# Side-chain changes in a minibinder against a Paenibacillus DUF3969 protein

The target is a DUF3969 family protein from Paenibacillus.

Target sequence: MNLNIELNQSEEIQKFLCILNLGMLDSLMEGVLTFEEAHTYLYRPYIAQLLKQNSANQSIIELFEECCMLEDISDIAPEKLTETFQQKKKETLYVLKSLSTTENSMYWINKFDE

Starting binder: ELKKLFKKFFFVYRRMLRRLKESKKGFGSENDEDFYKELKRYENKFFKLFFEVLAEELEEEEEEQ

All structures and outcomes described here are computed predictions, with nothing measured experimentally.

## The salt bridges to the target's acidic face

Trial 1 makes Arg19Val, Gly28Pro and Lys45Met in the starting binder, and predicted binding is far weaker. Binder Arg19 normally pairs with target Glu36 and Glu71 and rests on His39, while binder Lys45 pairs with target Glu66. The variant cannot be placed reliably on the target. Uncompensated loss of charge pairing may contribute, as may stiffening the loop with proline.

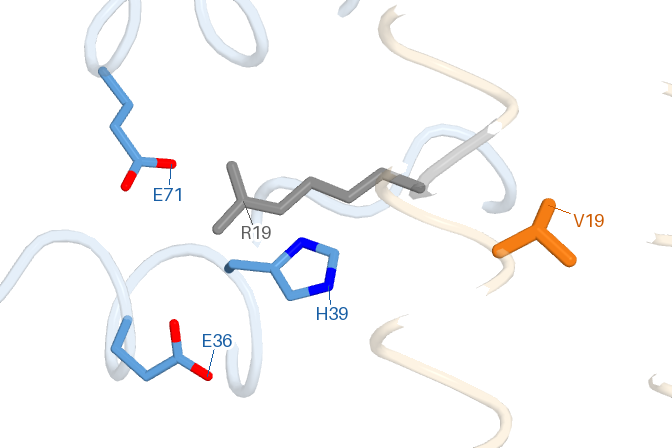
Arg19Val, with the old side chain gray, the new one orange, and target Glu36, His39 and Glu71 blue. These views use one predicted model apiece and draw its polar contacts as dashes; some don't hold up in repeat predictions, and the text doesn't count them.

Trial 2 tries Arg15Phe, Arg19Met and Glu52Trp, and the design is predicted to bind much more weakly, again without a dependable bound structure. Binder Arg15 bridges target Glu71, Asp72 and Asp75, and binder Glu52 reaches target Lys80. Hydrophobic replacements probably suit these charged partners poorly. The starting design stands.

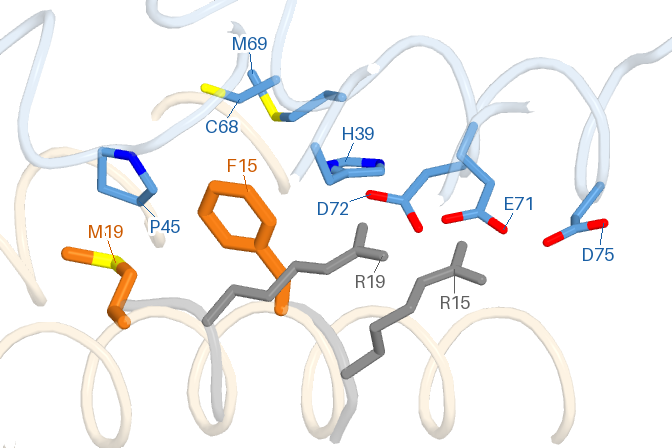
Arg15Phe and Arg19Met near target His39, Glu71, Asp72 and Asp75.

## The Pro45 and Tyr46 patch and its neighbours

Trial 3 introduces Gly26Glu and Glu38Met, and predicted binding is stronger. Binder position 26 trades a backbone hydrogen bond to target Gln53 for a salt bridge with Arg44 and packing against Tyr46. Position 38 gives up target Gln49 and Lys52, but escapes the like charge of Glu65 and settles on Pro45. Either change could be responsible, and both enter the best design so far.

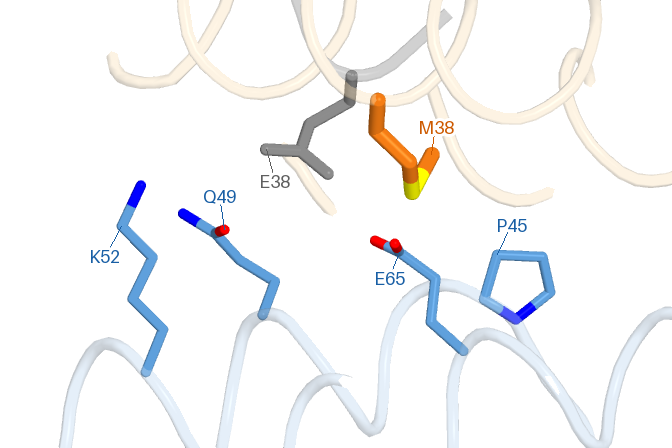
Glu38Met among target Pro45, Gln49, Lys52 and Glu65.

With Glu26Leu, Arg41Leu and Val53Phe in trial 4, predicted binding is much weaker. The binder's new leucines still touch target Tyr46 and Glu65, respectively, but the salt bridges to Arg44 and Glu65 disappear. Binder Phe53 extends its packing to target Lys80. Nonpolar contact seems a poor exchange for charge pairing here.

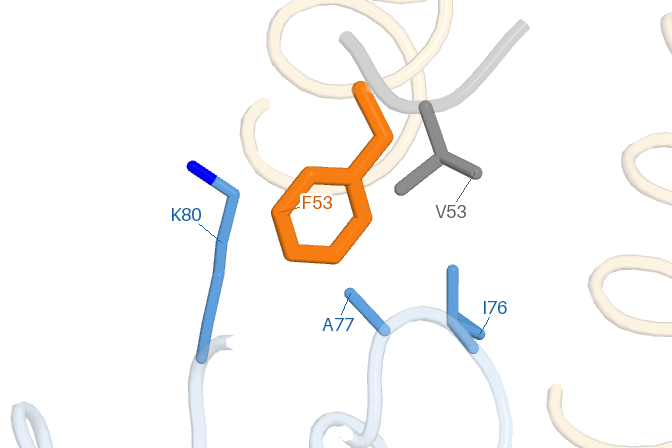
Val53Phe beside target Ile76, Ala77 and Lys80.

Trial 5, Glu26Lys with Phe27Pro, is predicted to bind more weakly. Neither new residue holds a stable contact, where their predecessors engaged target Arg44, Tyr46 and Gln49. The lysine is probably repelled by Arg44, and proline may distort the end of the binder's first helix.

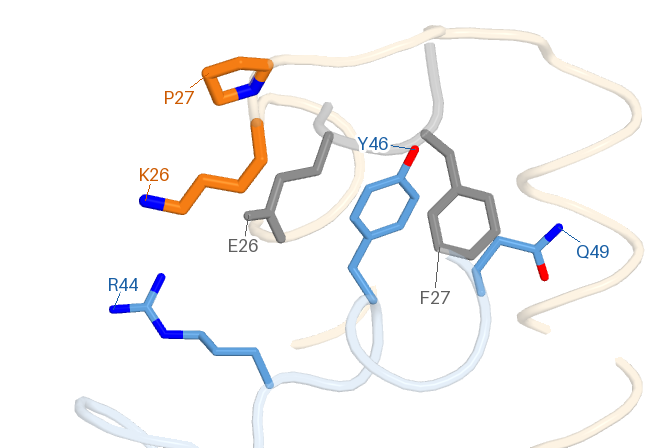
Glu26Lys and Phe27Pro with target Arg44, Tyr46 and Gln49.

Trial 6 combines Glu22Thr and Lys45Asn, giving weaker predicted binding. Binder position 22 has no persistent partner before or after. Binder Asn45 still lies on target Met69 but lacks the lysine's salt bridge, here to Glu65. A short, neutral, polar side chain may offer too little in return.

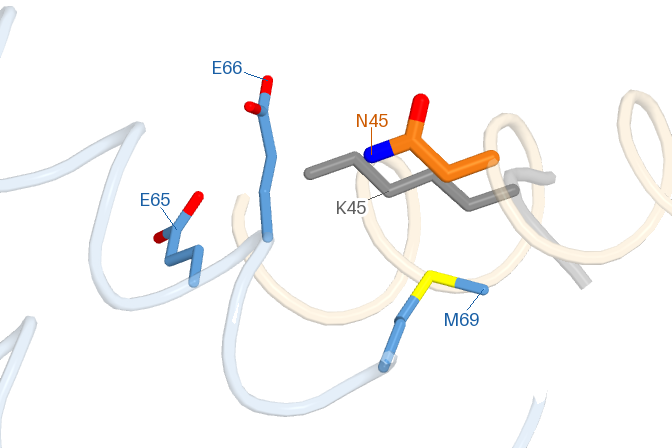
Lys45Asn near target Glu65, Glu66 and Met69.

## Around target Asp72, Asp75 and Ile76

In trial 7, Val12Ile and Ser23Lys make predicted binding far weaker. Binder Ile12 stays against target Asp72 and Asp75 but loses the valine's contact with Ile76. Binder Lys23 keeps target Pro45 while bringing a positive charge close to Arg44. That repulsion is a plausible cost, as is extra hydrocarbon beside the aspartates.

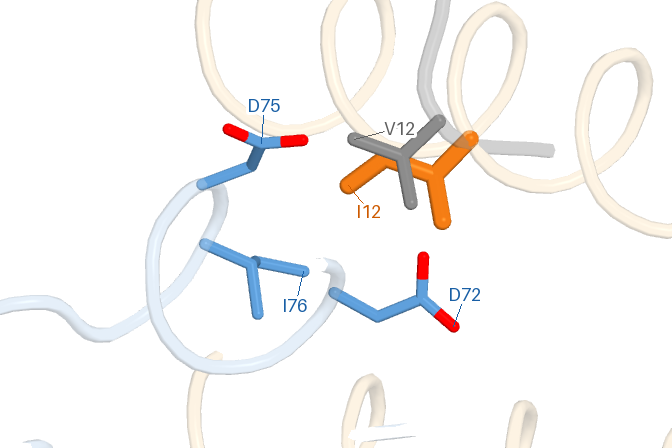
Val12Ile with target Asp72, Asp75 and Ile76.

Trial 8 pairs Phe11Lys with Arg19Leu and is predicted to bind much more weakly. Binder Lys11 turns a glancing contact with target Asp75 into a salt bridge. Binder Leu19 keeps target His39 but cannot pair with Glu36 or Glu71. The new bridge apparently fails to offset placing a nonpolar side chain among those acids.

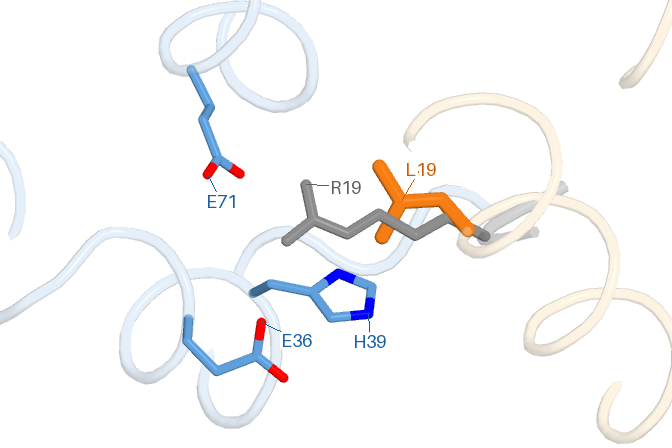
Arg19Leu beside target Glu36, His39 and Glu71.

Trial 9 makes Phe46Tyr and Leu49Arg, and predicted binding is far weaker. The binder's new tyrosine keeps target Met69 and hydrogen-bonds to Asp72, but leaves Ile76. Binder Arg49 only grazes the target, whereas the leucine sat against Ile73 and Ile76. Losing that hydrophobic fit is a likely explanation, though the changes are not tested separately.

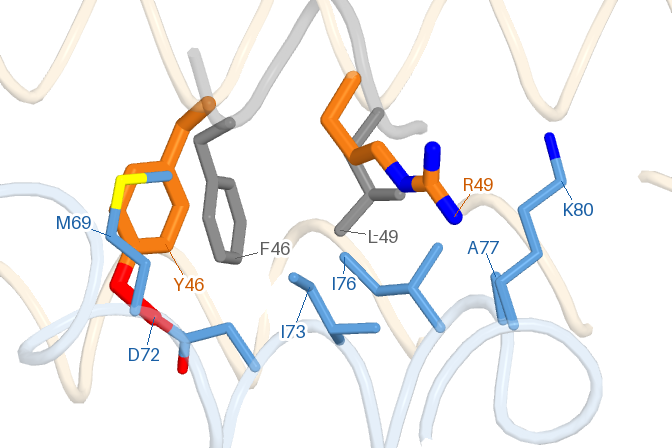
Phe46Tyr and Leu49Arg with target Met69, Asp72, Ile73 and Ile76.

Lys8Arg and Phe27Ser, in trial 10, leave predicted binding about the same. Binder Arg8 hydrogen-bonds to the backbone of target Asp75, which the lysine only brushed. Binder Ser27 retains target Tyr46 but no longer reaches Gln49. Gains and losses may cancel, and neither change is kept.

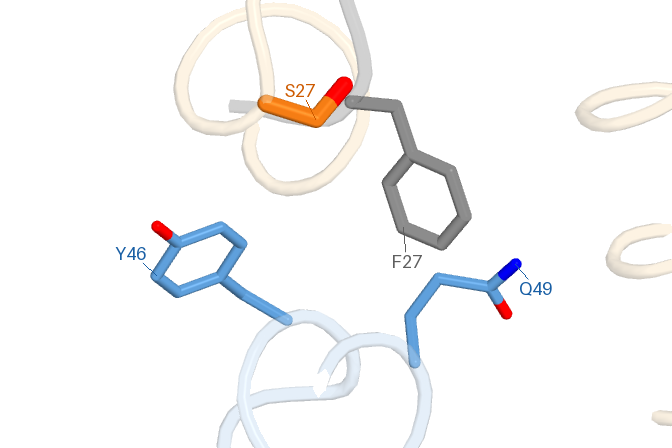
Phe27Ser near target Tyr46 and Gln49.

Trial 11 brings Val12Ser, Phe27Met and Phe35Tyr, and the design is predicted to bind more tightly. Binder Ser12 hydrogen-bonds to target Asp75 while still touching Ile76, and a small hydroxyl plausibly suits this acidic spot better than valine. Binder Met27 preserves the contacts with target Tyr46 and Gln49, and position 35 remains without a steady partner. Binder Ser23 also regains its starting hold on target Tyr46. All three changes carry forward, their separate contributions unresolved.

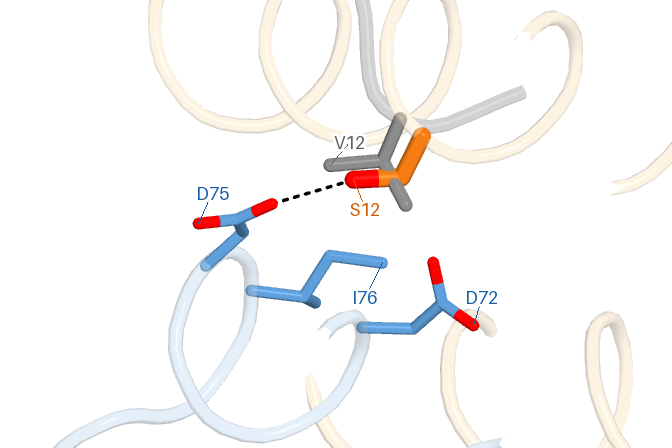
Val12Ser beside target Asp72, Asp75 and Ile76.

## The middle of the interface, around target Met69 and Glu71

Trial 12 applies Arg19Asn, Lys45Ile and Phe46Leu, and predicted binding is essentially unchanged. Binder Asn19 and Ile45 give up salt bridges but keep packing, the former on target His39 and Pro45, the latter on Glu65, Glu66 and Met69. Binder Leu46 retains only target Met69. Those bridges are therefore dispensable in this combination, perhaps helped by a new one between binder Arg41 and target Glu66. The changes are not adopted.

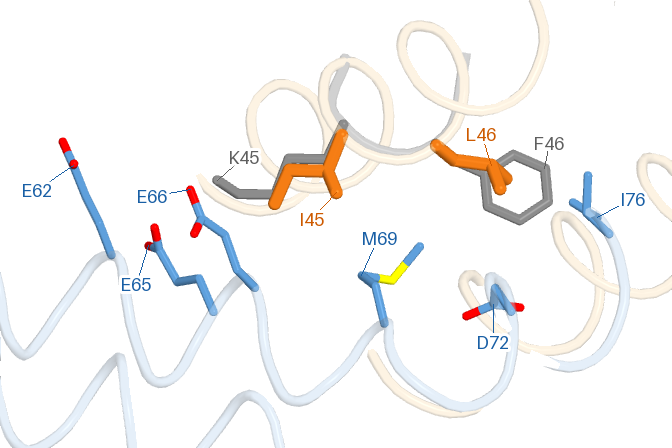
Lys45Ile and Phe46Leu with target Glu62, Glu65, Glu66, Met69, Asp72 and Ile76.

For Ser12Glu and Tyr42Asp in trial 13, predicted binding is much weaker, and no reliable bound arrangement emerges. In the best design so far, binder Ser12 bonds to target Asp75, and binder Tyr42 lies across target Pro45 and Glu65. Both changes would put acid beside acid, so repulsion is a reasonable inference, along with lost aromatic packing.

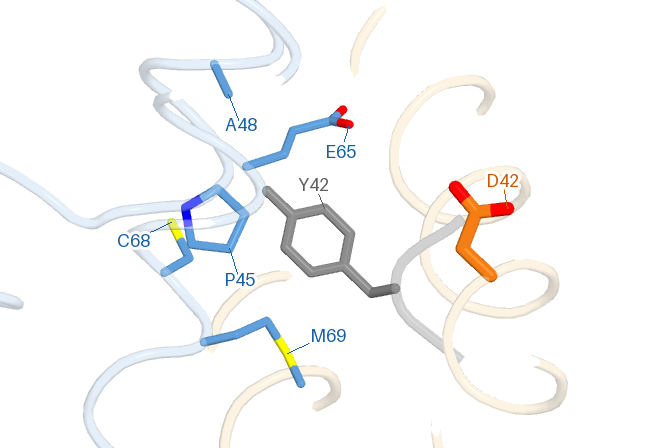
Tyr42Asp laid onto the earlier design's pose, near target Pro45, Glu65 and Met69.

Trial 14, Arg15Tyr with Glu56Thr, is predicted to bind far more weakly. Binder Tyr15 hydrogen-bonds to target Glu71 but cannot reproduce the arginine's charge pairing across Glu71, Asp72 and Asp75. Binder Thr56 avoids the like charge of target Glu79 while forfeiting the bridge to Lys80. Together with trial 2, this suggests that an aromatic ring is a poor substitute at position 15.

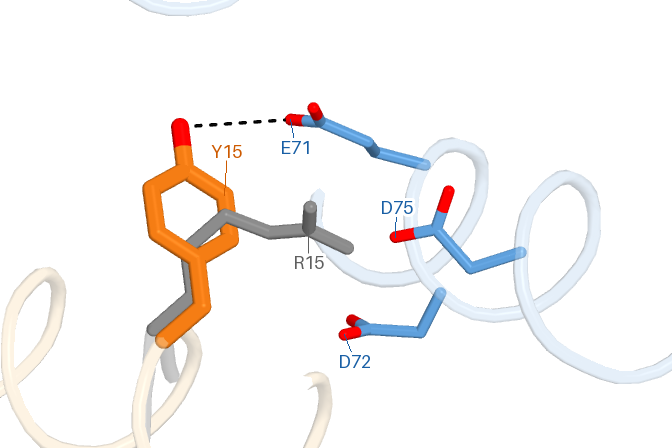
Arg15Tyr facing target Glu71, Asp72 and Asp75.

Trial 15 introduces Ser12His, Arg19Trp and Lys45Trp, and predicted binding is much weaker. Binder His12 hydrogen-bonds to target Asp72 and Asp75. The tryptophans spread over target His39, Arg44 and Pro45, and over Met69, Asp72 and Ile73, at the expense of the old salt bridges. Since trial 12 tolerates losing those, bulk may be the problem, and binder Arg15 also loses its pairing with target Asp75.

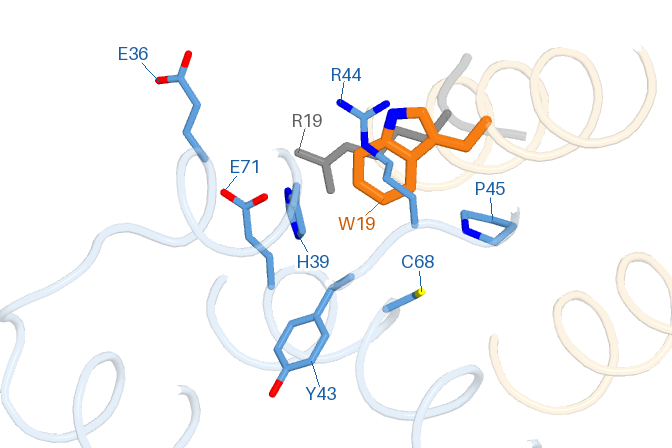
Arg19Trp among target Glu36, His39, Arg44, Pro45 and Glu71.

With Ser23Thr, Phe46Leu and Val53Thr, trial 16 is predicted to bind more tightly. Binder Thr23 keeps the serine's packing on target Pro45 and Tyr46 and its hydrogen bond to the Tyr46 backbone. Binder Leu46 holds target Met69 and Asp72 but releases Ile76, which binder Thr53 still touches. Binder Ser12 shifts its hydrogen bond from target Asp75 to Asp72. These similar contacts do not readily explain the gain. All three changes join the best design so far.

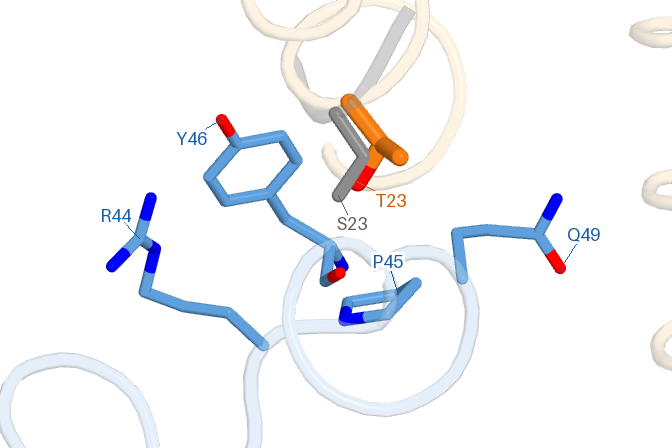
Ser23Thr beside target Arg44, Pro45, Tyr46 and Gln49.

Trial 17 makes Arg41Asn, Tyr42Leu and Lys45Tyr, and predicted binding is far weaker. Binder Asn41 merely skims target Glu65, losing the arginine's salt bridge there and its hydrogen bond to Gln49. Binder Leu42 exchanges target Pro45 for Met69, and binder Tyr45 offers packing in place of bridges to target Glu62 and Glu66. Removing both positive charges probably leaves this acidic stretch poorly matched.

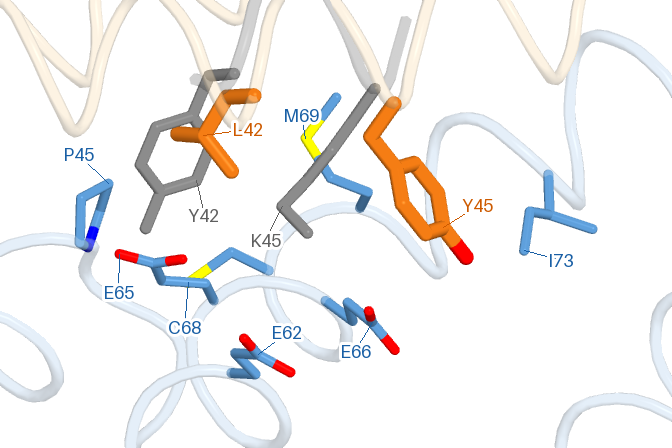
Lys45Tyr and Tyr42Leu with target Pro45, Glu62, Glu65, Glu66 and Met69.

## The interface as a whole

The best design overall comes from trial 16 and is predicted to bind far more tightly than the start, with a confidently modelled interface. It carries Val12Ser, Ser23Thr, Gly26Glu, Phe27Met, Phe35Tyr, Glu38Met, Phe46Leu and Val53Thr.

Final binder: ELKKLFKKFFFSYRRMLRRLKETKKEMGSENDEDYYKMLKRYENKLFKLFFETLAEELEEEEEEQ

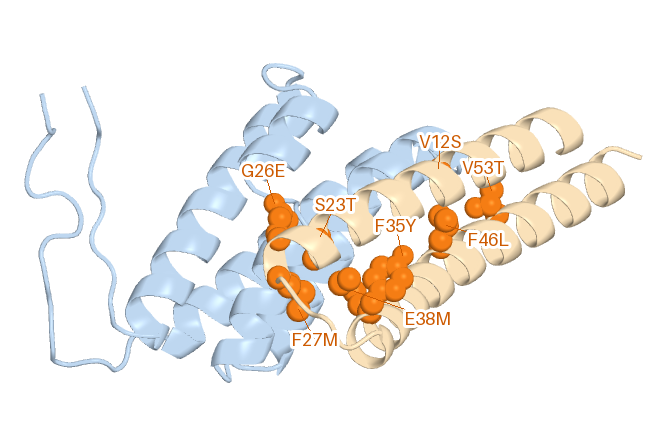
The final complex, with the target pale blue, the binder pale orange and side chains that differ from the start as orange spheres.

Because every trial combines changes, preferences at single positions remain inferences. The predictions favor positive charge along the target's acidic face: binder Arg15 against target Glu71, Asp72 and Asp75, supported by binder Arg19, and binder Arg41 and Lys45 against target Glu62, Glu65 and Glu66. Positions 19 and 45 can lose their charge in one combination, but most designs replacing them fare worse.

Around target Arg44, Pro45, Tyr46 and Gln49, the favored binder has glutamate at 26, a small hydroxyl side chain at 23, and packing from Leu20, Met27, Met38 and Tyr42. Along target Met69, Ile73 and Ile76, it offers leucines at 46 and 49 and a compact residue at 53, with serine at 12 beside the neighbouring aspartates.

The predictions disfavor acids at binder positions 12 and 42, lysine near target Arg44, arginine in place of binder Leu49, proline around the end of the first helix, and trading the binder's salt bridges for bulky aromatic rings.